# Fitting an antibody to the open face of a cupin domain

The target is a cupin domain-containing protein from Bacteria; cupins are known for their compact β-barrel fold. The site on it asks a binder to solve two problems at once. Exposed aromatic and aliphatic side chains want greasy partners, but acidic and basic residues sit close beside them and punish a misplaced charge. Between the two runs a stretch of loop whose backbone can take part in hydrogen bonds. A binder must cover the greasy parts, pair the charges correctly and keep its own loops in order.

The binder is an antibody Fv, a heavy chain (H:) and a light chain (L:), each numbered sequentially along the chain shown. No binding was measured: the structures were modelled, and every verdict below came from a predicted interface score. Each mutation was tried on the working design, which changed only when a trial ranked better.

Target sequence: MQDSFIKLTDFDKSAIYLTDYSGFSEWERHPAGDELVHVIEGETTLVLLNDGIESKNKLLSGEFLVVPQGVWHRFESPKGLKVLTITPPPTEHSIIKPG

Starting design: VH: QVQLVQSGAEVKKPGSSVKVSCKASGGLLSSQVIGWVRQAPGQGLEWVGSVLLSSGTPNYARKFQGRVTITADKSSNIAYMELTSLRFEDTAVYYCARVLRLFRPDSSSSIPLGMDVWGQGTTVTVSS VL: QSALTQPPSASGSPGQSVTISCTGTYNDVRGLDFVSWYQQHAGKVPKLMIFEDSRRASGVPDRFSGSKSGNTASLTVSGLQAEDEADYYCSSPGNNRKTLVFGGGTKLTVL

The two are predicted to dock like this:
């Protein structure tokens, strides 16, 4: 199975991505800056880790959230998600919950 | 809410083929993966393969490679599993189910986490 | 994983706890991967109970819990009820992480 974020364009020190997927992302963080997460269609629960404590943020179509620099986060989207992000490289990944 | 409805029971002769359908409805379906699992009488669950609905890209268990074809009709959200050269031991209930995935951006693959929404099952009986 | 081993049966009395094990093959490349658990009543379709080792699926009561330590995953059913009598299967990604492998199943009897 092949799924990936599609880079639409560069934007300052970041890039704009669009993807269409269902399921759960790995944990990610972006040490160089903040990330915009904007739900185009479907829904997600965006889980942020703050000092090891999960903060669950439900986002419906049309809604957005800013993930602060360096904060580990995960998308939980079993019902399906089309999402636009503005993401500064590099991205750090973890299959296992950090901490 | 995603729902999966399968085609009806089949009785087939050895050497023939069977094609089972699985229609998905509800929710945002384009990125969903449909997996196929079978269960022979009195036996456990066995993975057959899967398909991504949007692309029709399949994945097959090694045991079935060469005999199974799994496809998807993107316009109707129907997945199909066709098994050829049927044998008596292919007698089973065949289930489709939605595969929950760990999505990894920048990867050519995702990791299956489990199957949460199941079709009702299709009994395939191979009998002479 | 190439194979998952479960005990063929388990039993307990109402109100008790029972634990069902699921052990991966020691010679697999990465050991036991993410584990999911399924409940199947006789003649019914399987139902996902646990995934990602310990996460309950939607609508599953918290008396069902999952854990993993080393190469063994466990499903624990506490406060055992008659309706918990069913077959239970564990599952984990295969070695290429493109397929699922299932354990042979455990028949849980409530005495």
């Amino acid at each position: 199975m092949q799924d990936s974020f599609i880079k639409l364009t560069d934007f300052d020190k970041s890039a704009i991505y669009l993807t269409d997927y269902s399921g759960f992302s790995e944990w990610e963080r972006h040490p160089a800056g903040d990330e915009l997460v904007h739900v185009i269609e479907g829904e997600t629960t965006l889980v942020l880790l703050n000092d090891g404590i999960e903060s669950k943020n439900k986002l419906l179509s049309g809604e957005f959230l800013v993930v602060p620099q360096g904060v580990w986060h995960r998308f939980e989207s079993p019902k399906g998600l089309k999402v636009l992000t503005i993401t500064p490289p590099p991205t750090e990944h973890s299959i296992i919950k950090p901490g | 809410q995603v729902q999966l409805v399968q085609s009806g029971a089949e009785v087939k002769k050895p050497g023939s083929s069977v094609k089972v359908s699985c229609k998905a409805s509800g929710g945002l379906l384009s990125s969903q993966v449909i997996g196929w699992v079978r269960q022979a009488p009195g036996q456990g669950l066995e993975w057959v393969g899967s398909v991504l609905l949007s692309s029709g890209t399949p994945n097959y268990a090694r045991k079935f490679q060469g005999r199974v074809t799994i496809t998807a009709d993107k316009s109707s959200n129907i997945a199909y599993m066709e098994l050829t050269s049927l044998r008596f031991e292919d007698t089973a209930v065949y289930y489709c189910a939605r595969v929950l995935r760990l999505f990894r951006p920048d990867s050519s693959s995702s990791i299956p986490l489990g199957m949460d929404v199941w079709g009702q099952g299709t009994t395939v009986t191979v009998s002479s | 994983q190439s194979a998952l081993t479960q005990p063929p049966s388990a039993s307990g009395s109402p109100g008790q706890s029972v634990t069902i094990s699921c052990t991966g093959t020691y010679n697999d490349v990465r050991g036991l991967d993410f584990v999911s658990w399924y409940q199947q009543h006789a003649g019914k379709v399987p139902k996902l109970m646990i995934f990602e080792d310990s996460r309950r699926a939607s609508g599953v009561p918290d008396r069902f819990s999952g854990s993993k330590s080393g190469n063994t995953a466990s499903l624990t059913v506490s406060g055992l009820q008659a309706e918990d009598e069913a077959d239970y299967y564990c599952s984990s990604p295969g070695n290429n992480r493109k397929t699922l492998v299932f354990g042979g199943g455990t028949k849980l009897t409530v005495l």

## The starting interface

In the starting model, CDR-H3 did most of the work. H:L100, H:L102 and H:L113 lay against target F24, with H:L102 also reaching S25 and I95. H:F103 rested on target D3 and Y21 while its backbone paired with F24 and E26. H:R101 bridged to target D3. In CDR-H1, H:S31 and H:Q32 hydrogen-bonded around target S22 and P78, and H:L28 sat by E41, G80 and L81. From the light chain, L:F34 covered target I95 and I96, L:F51 met F24, and L:E52 and L:R55 formed salt bridges with R74 and E76.

## CDR-H3 along the target's 21–26 stretch

Trial 1 made the mutation H:R104→K, which ranked level with the working design, so the arginine stayed. This CDR-H3 residue lay against target E26, and the lysine did the same. Elsewhere, H:Q32 gained a hydrogen bond to the backbone of target K79, while H:L52 and H:R98 picked up packing on D3 and P78. Probably either long, positive side chain suits the acidic E26.

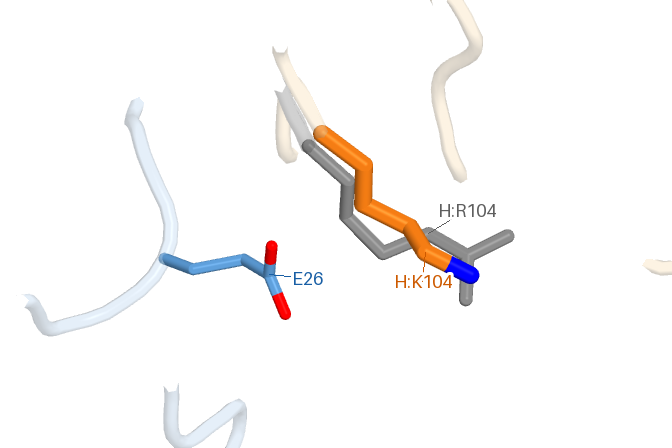
H:R104→K beside target E26, with the old side chain in gray, the new one in orange and the target in blue. Dashes in these pictures mark polar contacts in a single prediction; the description keeps to bonds found in a majority of the models.

Trial 2 made H:F103→Y. It ranked worse, and phenylalanine was kept. The tyrosine still rested on target Y21 and kept the backbone pairing with F24 and E26. It also added packing on S22 and a side-chain hydrogen bond to that residue's backbone. In exchange, contact with D3 went, H:S31 lost its packing on S22, and H:L102 lost I95. The extra hydroxyl may have cost more in a mostly greasy contact than its new bond repaid.

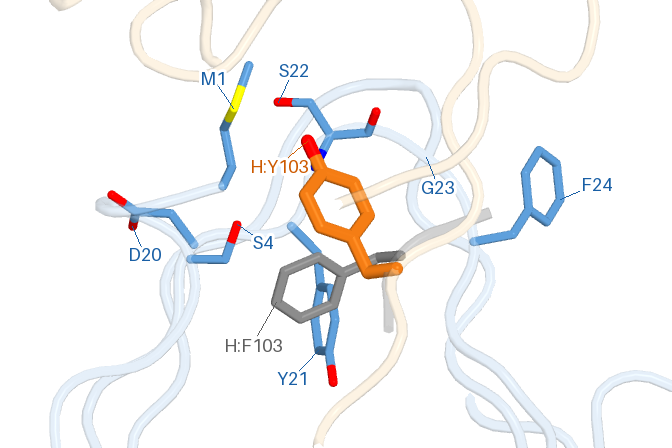
H:F103→Y among target residues M1, S4, D20, Y21, S22, G23 and F24.

Trial 3 made H:L102→G, and predicted affinity fell far below that of the working design, which stayed unchanged. The leucine had packed against target F24, S25 and I95 from the middle of CDR-H3. The model did not place the glycine reliably, so its contacts cannot be compared in detail. The likely reason is simple: glycine has no side chain with which to cover a greasy surface.

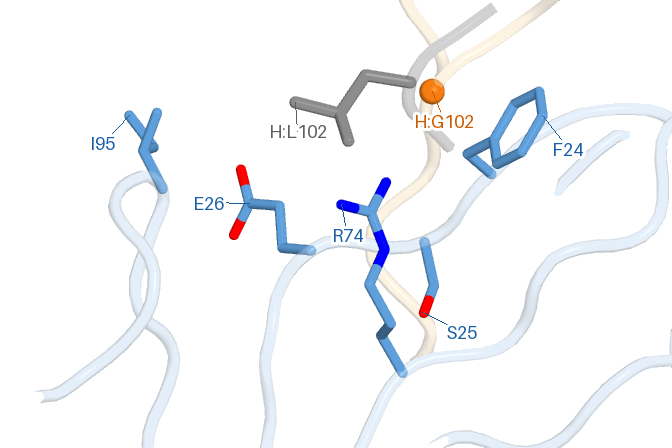
H:L102→G near target residues F24, S25, E26, R74 and I95.

## The light chain's CDR-L1 and the heavy chain's CDR-H1

Trial 4 made L:F34→Y and scored far below the working design, so the mutation was dropped. In CDR-L1, the phenylalanine had covered target I95 and I96. The tyrosine held on to I95 and gained a side-chain hydrogen bond to its backbone, but lost I96. On the heavy chain, H:Q32 lost its hydrogen bond to the backbone of P78. H:L102 traded I95 for E26, and H:L100 gained P78. A polar hydroxyl probably sits poorly on this isoleucine patch, even with a hydrogen bond to show for it.

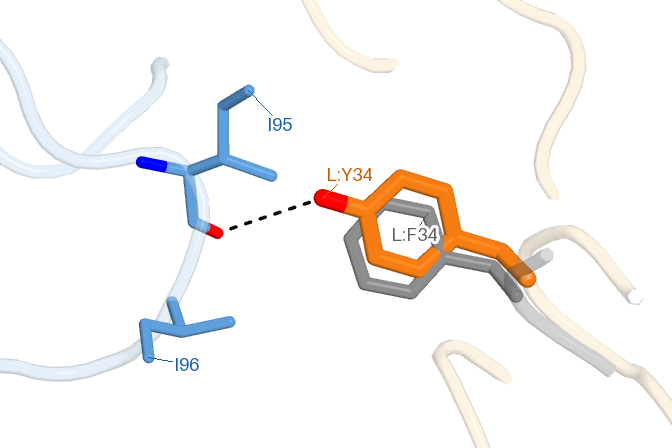
L:F34→Y facing target residues I95 and I96.

Trial 5 made H:S31→T. It ranked better, and the threonine was carried forward. In CDR-H1, the serine had packed on target Y21 and S22, with hydrogen bonds from its side chain to the backbone of both and from its own backbone to S22. The threonine packed on D20 and Y21, and its side chain bonded to both the backbone and the side chain of S22. Threonine keeps serine's hydroxyl and adds a methyl group, which may be why it suited a spot offering both polar and packing contacts.

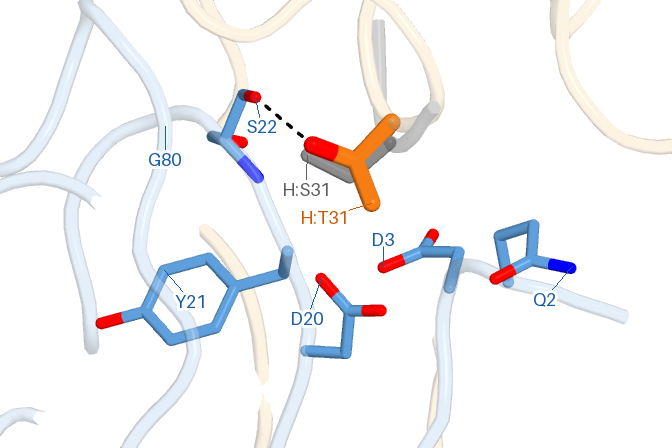
H:S31→T among target residues Q2, D3, D20, Y21, S22 and G80.

## The outer part of CDR-H3

Trial 6 made H:D106→G, and its predicted affinity rose, so the glycine joined the working design. In the design from trial 5, the aspartate had hydrogen-bonded to target H93 and packed against it. The glycine gave that up and made only a marginal approach to F5. Nearby, H:T31 regained its side-chain bond to the backbone of Y21 and its own backbone bond to S22. H:L102 exchanged I95 for E26, H:F103 lost D3, and H:P105 lost F5. The contacts do not clearly explain the gain; a smaller residue may simply have let this part of the loop settle better.

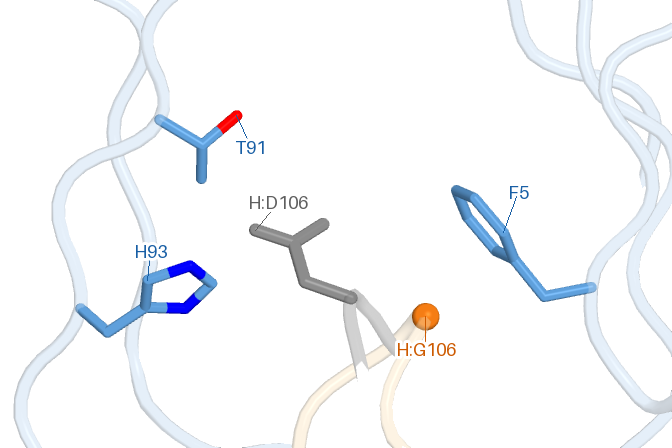
H:D106→G near target residues F5, T91 and H93.

Trial 7 made H:L102→E, which ranked far worse and was not kept. The leucine now packed against target F24 and E26. The glutamate, like the glycine tried here earlier, was not placed reliably, so its contacts remain uncertain. A negative charge in place of a greasy side chain, close to the acidic E26, is the likely trouble.

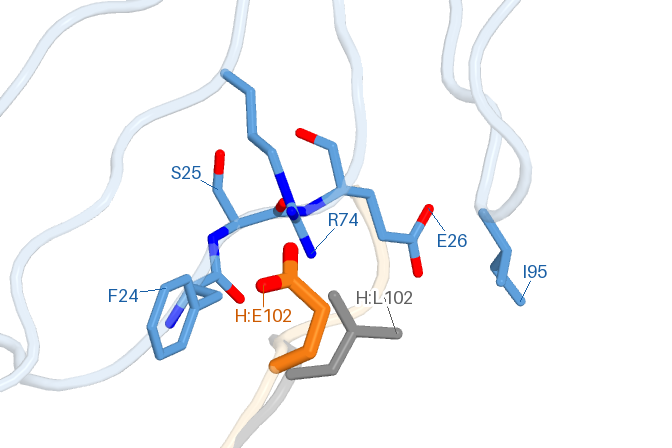
H:L102→E, laid onto the earlier design's pose, near target residues F24, S25, E26, R74 and I95.

Trial 8 made H:F103→A. It scored below the working design, and the phenylalanine remained. That ring had covered target residues Y21 through S25, and the alanine kept none of this packing. Its backbone still paired with F24 and bonded to Y21, but the pairing with E26 was gone. H:T31 also lost its side-chain bond to the backbone of Y21. Alanine is probably too small to fill the space the ring had occupied.

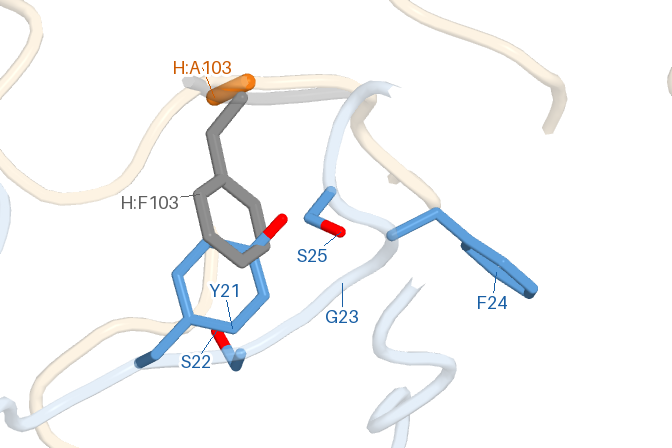
H:F103→A among target residues Y21, S22, G23, F24 and S25.

## CDR-H2, CDR-H3 and the light-chain framework

Trial 9 made H:L52→T. It ranked better, and the threonine entered the working design. This CDR-H2 residue had no steady contact with the target before or after the change. The shifts recorded elsewhere were losses: H:T31 gave up its side-chain bond to the backbone of Y21 and its packing on that residue. The contacts therefore do not explain the improvement. One possibility is that a polar side chain is better placed than a greasy one where nothing on the target covers it.

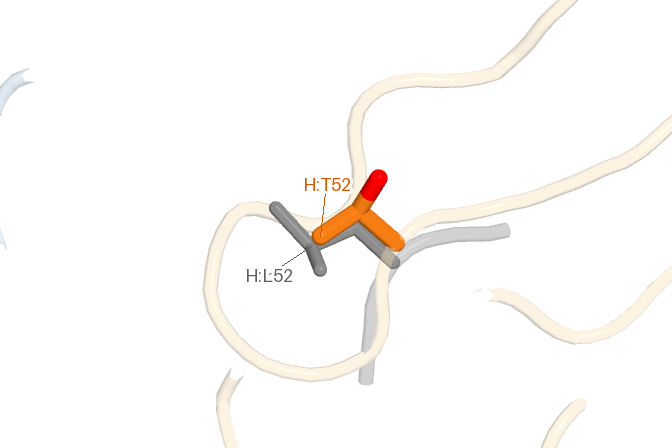
H:L52→T in CDR-H2, with no target residue close enough to be drawn.

Trial 10 made H:L102→R, and predicted affinity fell sharply, so the leucine stayed. On paper the arginine did well. It kept the packing on target F24 and E26 and added side-chain hydrogen bonds to the backbone of S25 and I95. However, it also came close to R74, which carries the same charge, and H:R101 lost its hydrogen bonds to both the backbone and side chain of S22. H:T31 gained packing on Y21. The repulsion from R74 probably counted against it.

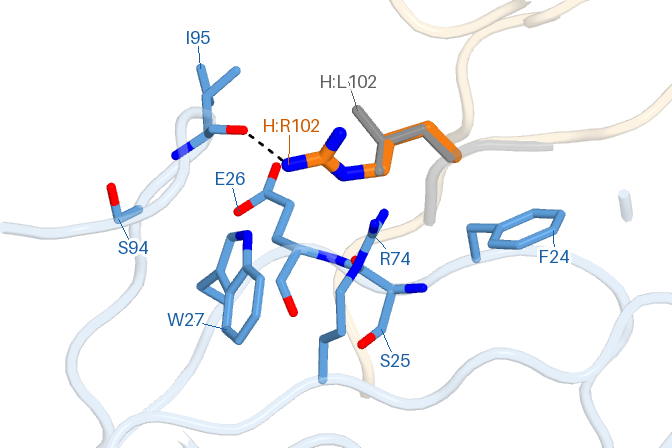
H:L102→R near target residues F24, S25, E26, W27, R74, S94 and I95.

Trial 11 made L:F51→Y, which ranked worse, leaving phenylalanine in place. L:F51 is a framework residue beside CDR-L2, and both side chains packed against target F24. L:R55 even gained a salt bridge with target E54. The contacts show no obvious loss, although the added hydroxyl may be unwelcome against a phenylalanine.

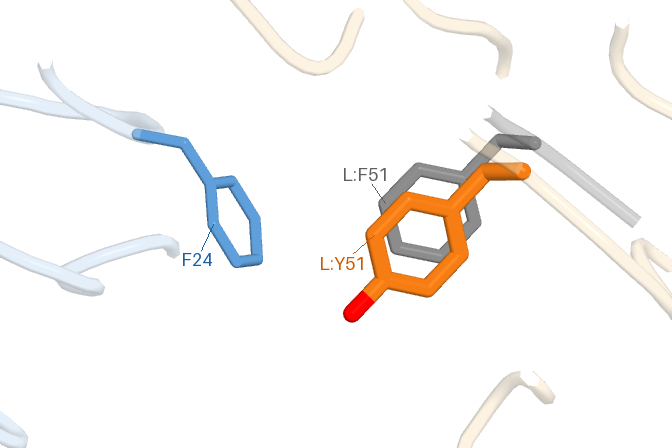
L:F51→Y against target F24.

Trial 12 made H:R104→D and scored far below the working design, which kept its arginine. In that design H:R104 formed a salt bridge with target E26 and packed on E26 and H93. The aspartate instead brought a second negative charge close to E26. Around it, H:R101 lost its bond to the S22 side chain, and H:F103 lost packing on S22 and G23. H:T31 gained packing on Y21, and H:Q32 gained a hydrogen bond to S22. Swapping attraction for repulsion is the likely reason for the drop.

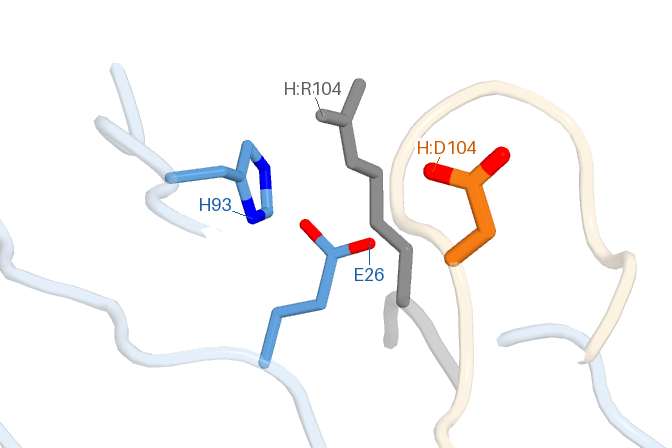
H:R104→D near target residues E26 and H93.

Trial 13 returned to the same position with H:R104→L. It too ranked far worse and was set aside. The leucine packed on target E26 and I95, but it could not form the salt bridge and it lost H93. H:R101 lost both of its hydrogen bonds to S22, and H:F103 exchanged F24 for D3. H:T31 and H:L102 gained packing on Y21 and S25. Greasy contact probably could not replace the positive charge that E26 calls for.

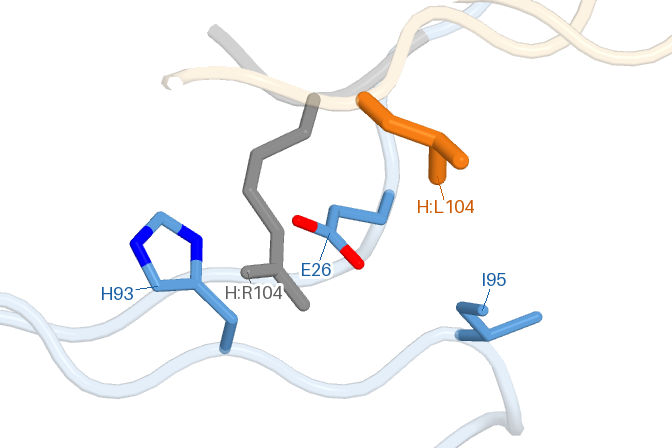
H:R104→L near target residues E26, H93 and I95.

## Both chains around F24 and S22

Trial 14 made H:Q32→G. Predicted affinity fell, and the glutamine was retained. From CDR-H1, its side chain had hydrogen-bonded to the backbone of target P78 and packed on S22. The glycine lost the bond and kept only a slight touch on S22. H:R101 gained a salt bridge with D3 but lost its bond to the S22 side chain. The missing polar side chain is the plainest explanation.

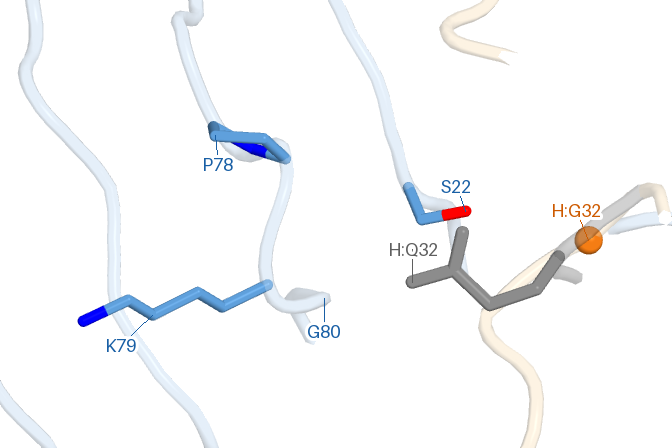
H:Q32→G near target residues S22, P78, K79 and G80.

Trial 15 made L:F51→L, which ranked far worse, so the framework phenylalanine stayed again. The leucine still packed against target F24. The visible losses were on the heavy chain, where H:T31 lost its backbone bond to S22 and H:R101 lost both of its bonds to that residue. H:Q32 gained a bond to S22, and H:L100 gained P78. Giving up an aromatic ring opposite F24 may be what hurt.

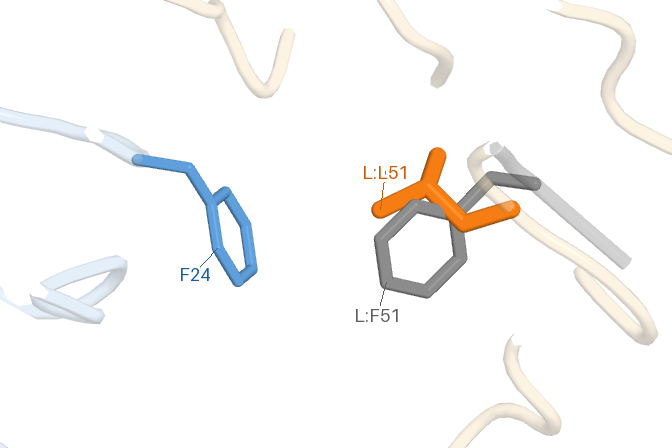
L:F51→L against target F24.

Trial 16 made H:G106→L. It scored far below the working design, and the glycine held its place. The glycine had made only marginal contact with target F5 and Y21, whereas the leucine packed on H93. H:T31, H:Q32 and H:L102 gained contacts with Y21, S22 and I95 respectively. H:T31 lost its backbone bond to S22, H:R101 lost its bond to the S22 side chain, and H:F103 lost packing on S22. More local contact did not help, perhaps because the loop has little room for a bulky side chain here.

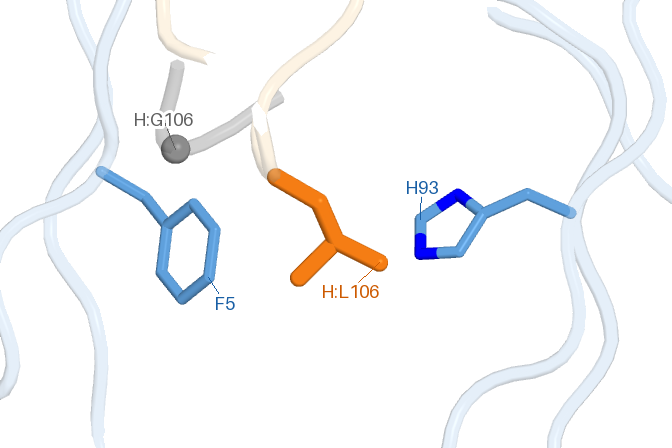
H:G106→L near target residues F5 and H93, with the old binder laid onto the new pose.

Trial 17 made H:S107→V, and it ranked far worse, so the serine was kept. Neither residue had a steady contact with the target. The changes lay elsewhere: H:R101 lost both bonds to S22 while gaining a salt bridge with D3, and H:F103 lost G23. H:T31 and H:Q32 gained contacts with Y21 and S22. Those shifts do not show why a valine here should cost so much.

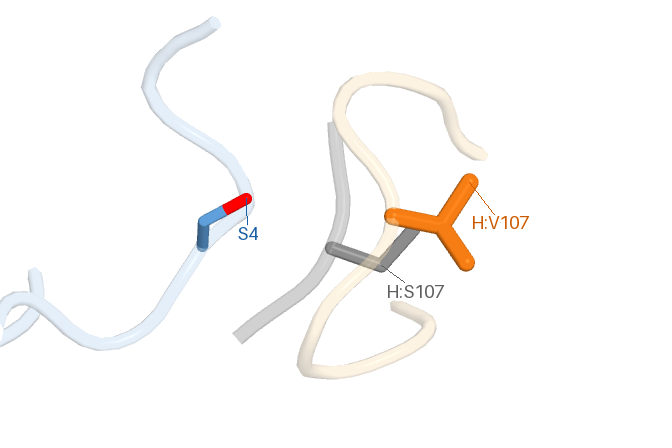
H:S107→V in CDR-H3, with target S4 drawn.

Trial 18 made H:F103→M. It ranked worse, and the phenylalanine was kept. The methionine preserved the backbone pairing with target F24 and E26, but its side chain packed only on Y21. H:T31 lost its backbone bond to S22, and H:R101 lost its bond to the S22 side chain. H:R101 gained D3, H:T31 gained Y21, and H:P105 moved from S25 to T19. Methionine is greasy but not aromatic, and probably covers this stretch less well than a ring.

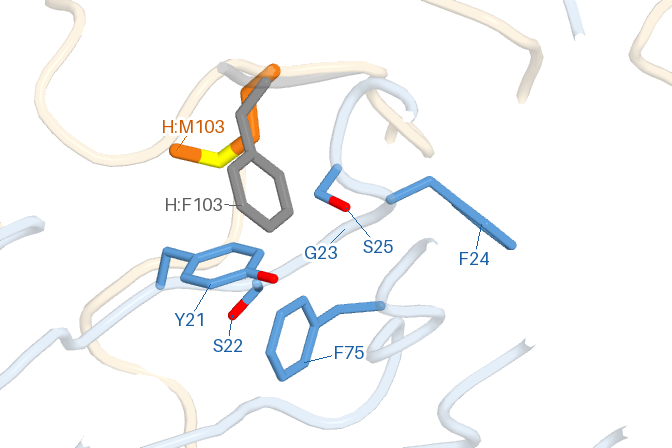
H:F103→M among target residues Y21, S22, G23, F24, S25 and F75.

## The best design

The best design was the one reached in trial 9, carrying H:S31→T/H:L52→T/H:D106→G. It ranked far better than the start, and its interface was modelled with confidence.

Final design: VH: QVQLVQSGAEVKKPGSSVKVSCKASGGLLSTQVIGWVRQAPGQGLEWVGSVTLSSGTPNYARKFQGRVTITADKSSNIAYMELTSLRFEDTAVYYCARVLRLFRPGSSSSIPLGMDVWGQGTTVTVSS VL: QSALTQPPSASGSPGQSVTISCTGTYNDVRGLDFVSWYQQHAGKVPKLMIFEDSRRASGVPDRFSGSKSGNTASLTVSGLQAEDEADYYCSSPGNNRKTLVFGGGTKLTVL

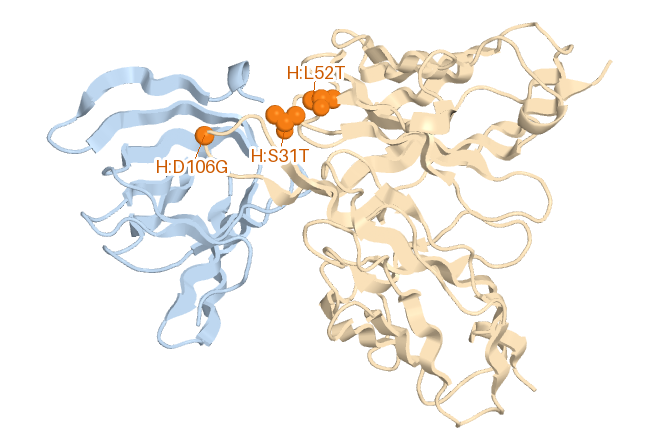
The whole final complex, with the target in pale blue, the binder in pale orange, and the side chains that differ from the start shown as orange spheres.

## What this target wants from a binder

The predictions favored a greasy core around target F24, built from both chains. H:L102 was the most sensitive heavy-chain position tested there: glycine, glutamate and arginine all ranked far worse, which argues for an uncharged, greasy side chain. H:F103 wanted an aromatic ring without a hydroxyl, since tyrosine, alanine and methionine all ranked worse. On the light chain, phenylalanine was likewise preferred at L:F51 over tyrosine and leucine, and at L:F34 over tyrosine, the only alternative tried.

Around that core, charge had to match. H:R104 faces the acidic E26, and a long positive side chain served there. Lysine matched arginine in the starting design, though it was not retested later, while aspartate and leucine ranked far worse. In CDR-H1, the predictions favored small or medium polar side chains that reach the S22 and P78 region, with threonine over serine at H:31 and glutamine over glycine at H:32.

Away from the main contacts, the lessons are less certain. Glycine did better than aspartate or leucine at H:106, serine did better than valine at H:107, and threonine did better than leucine at H:52, yet the contacts explain none of these fully. They are a reminder that a loop's own comfort may matter as much as what it touches. The patterns most worth avoiding are a charge in the greasy core, a negative charge beside E26, and bulk at H:106. An added hydrogen bond is not proof of a better design: several variants gained one and still ranked worse.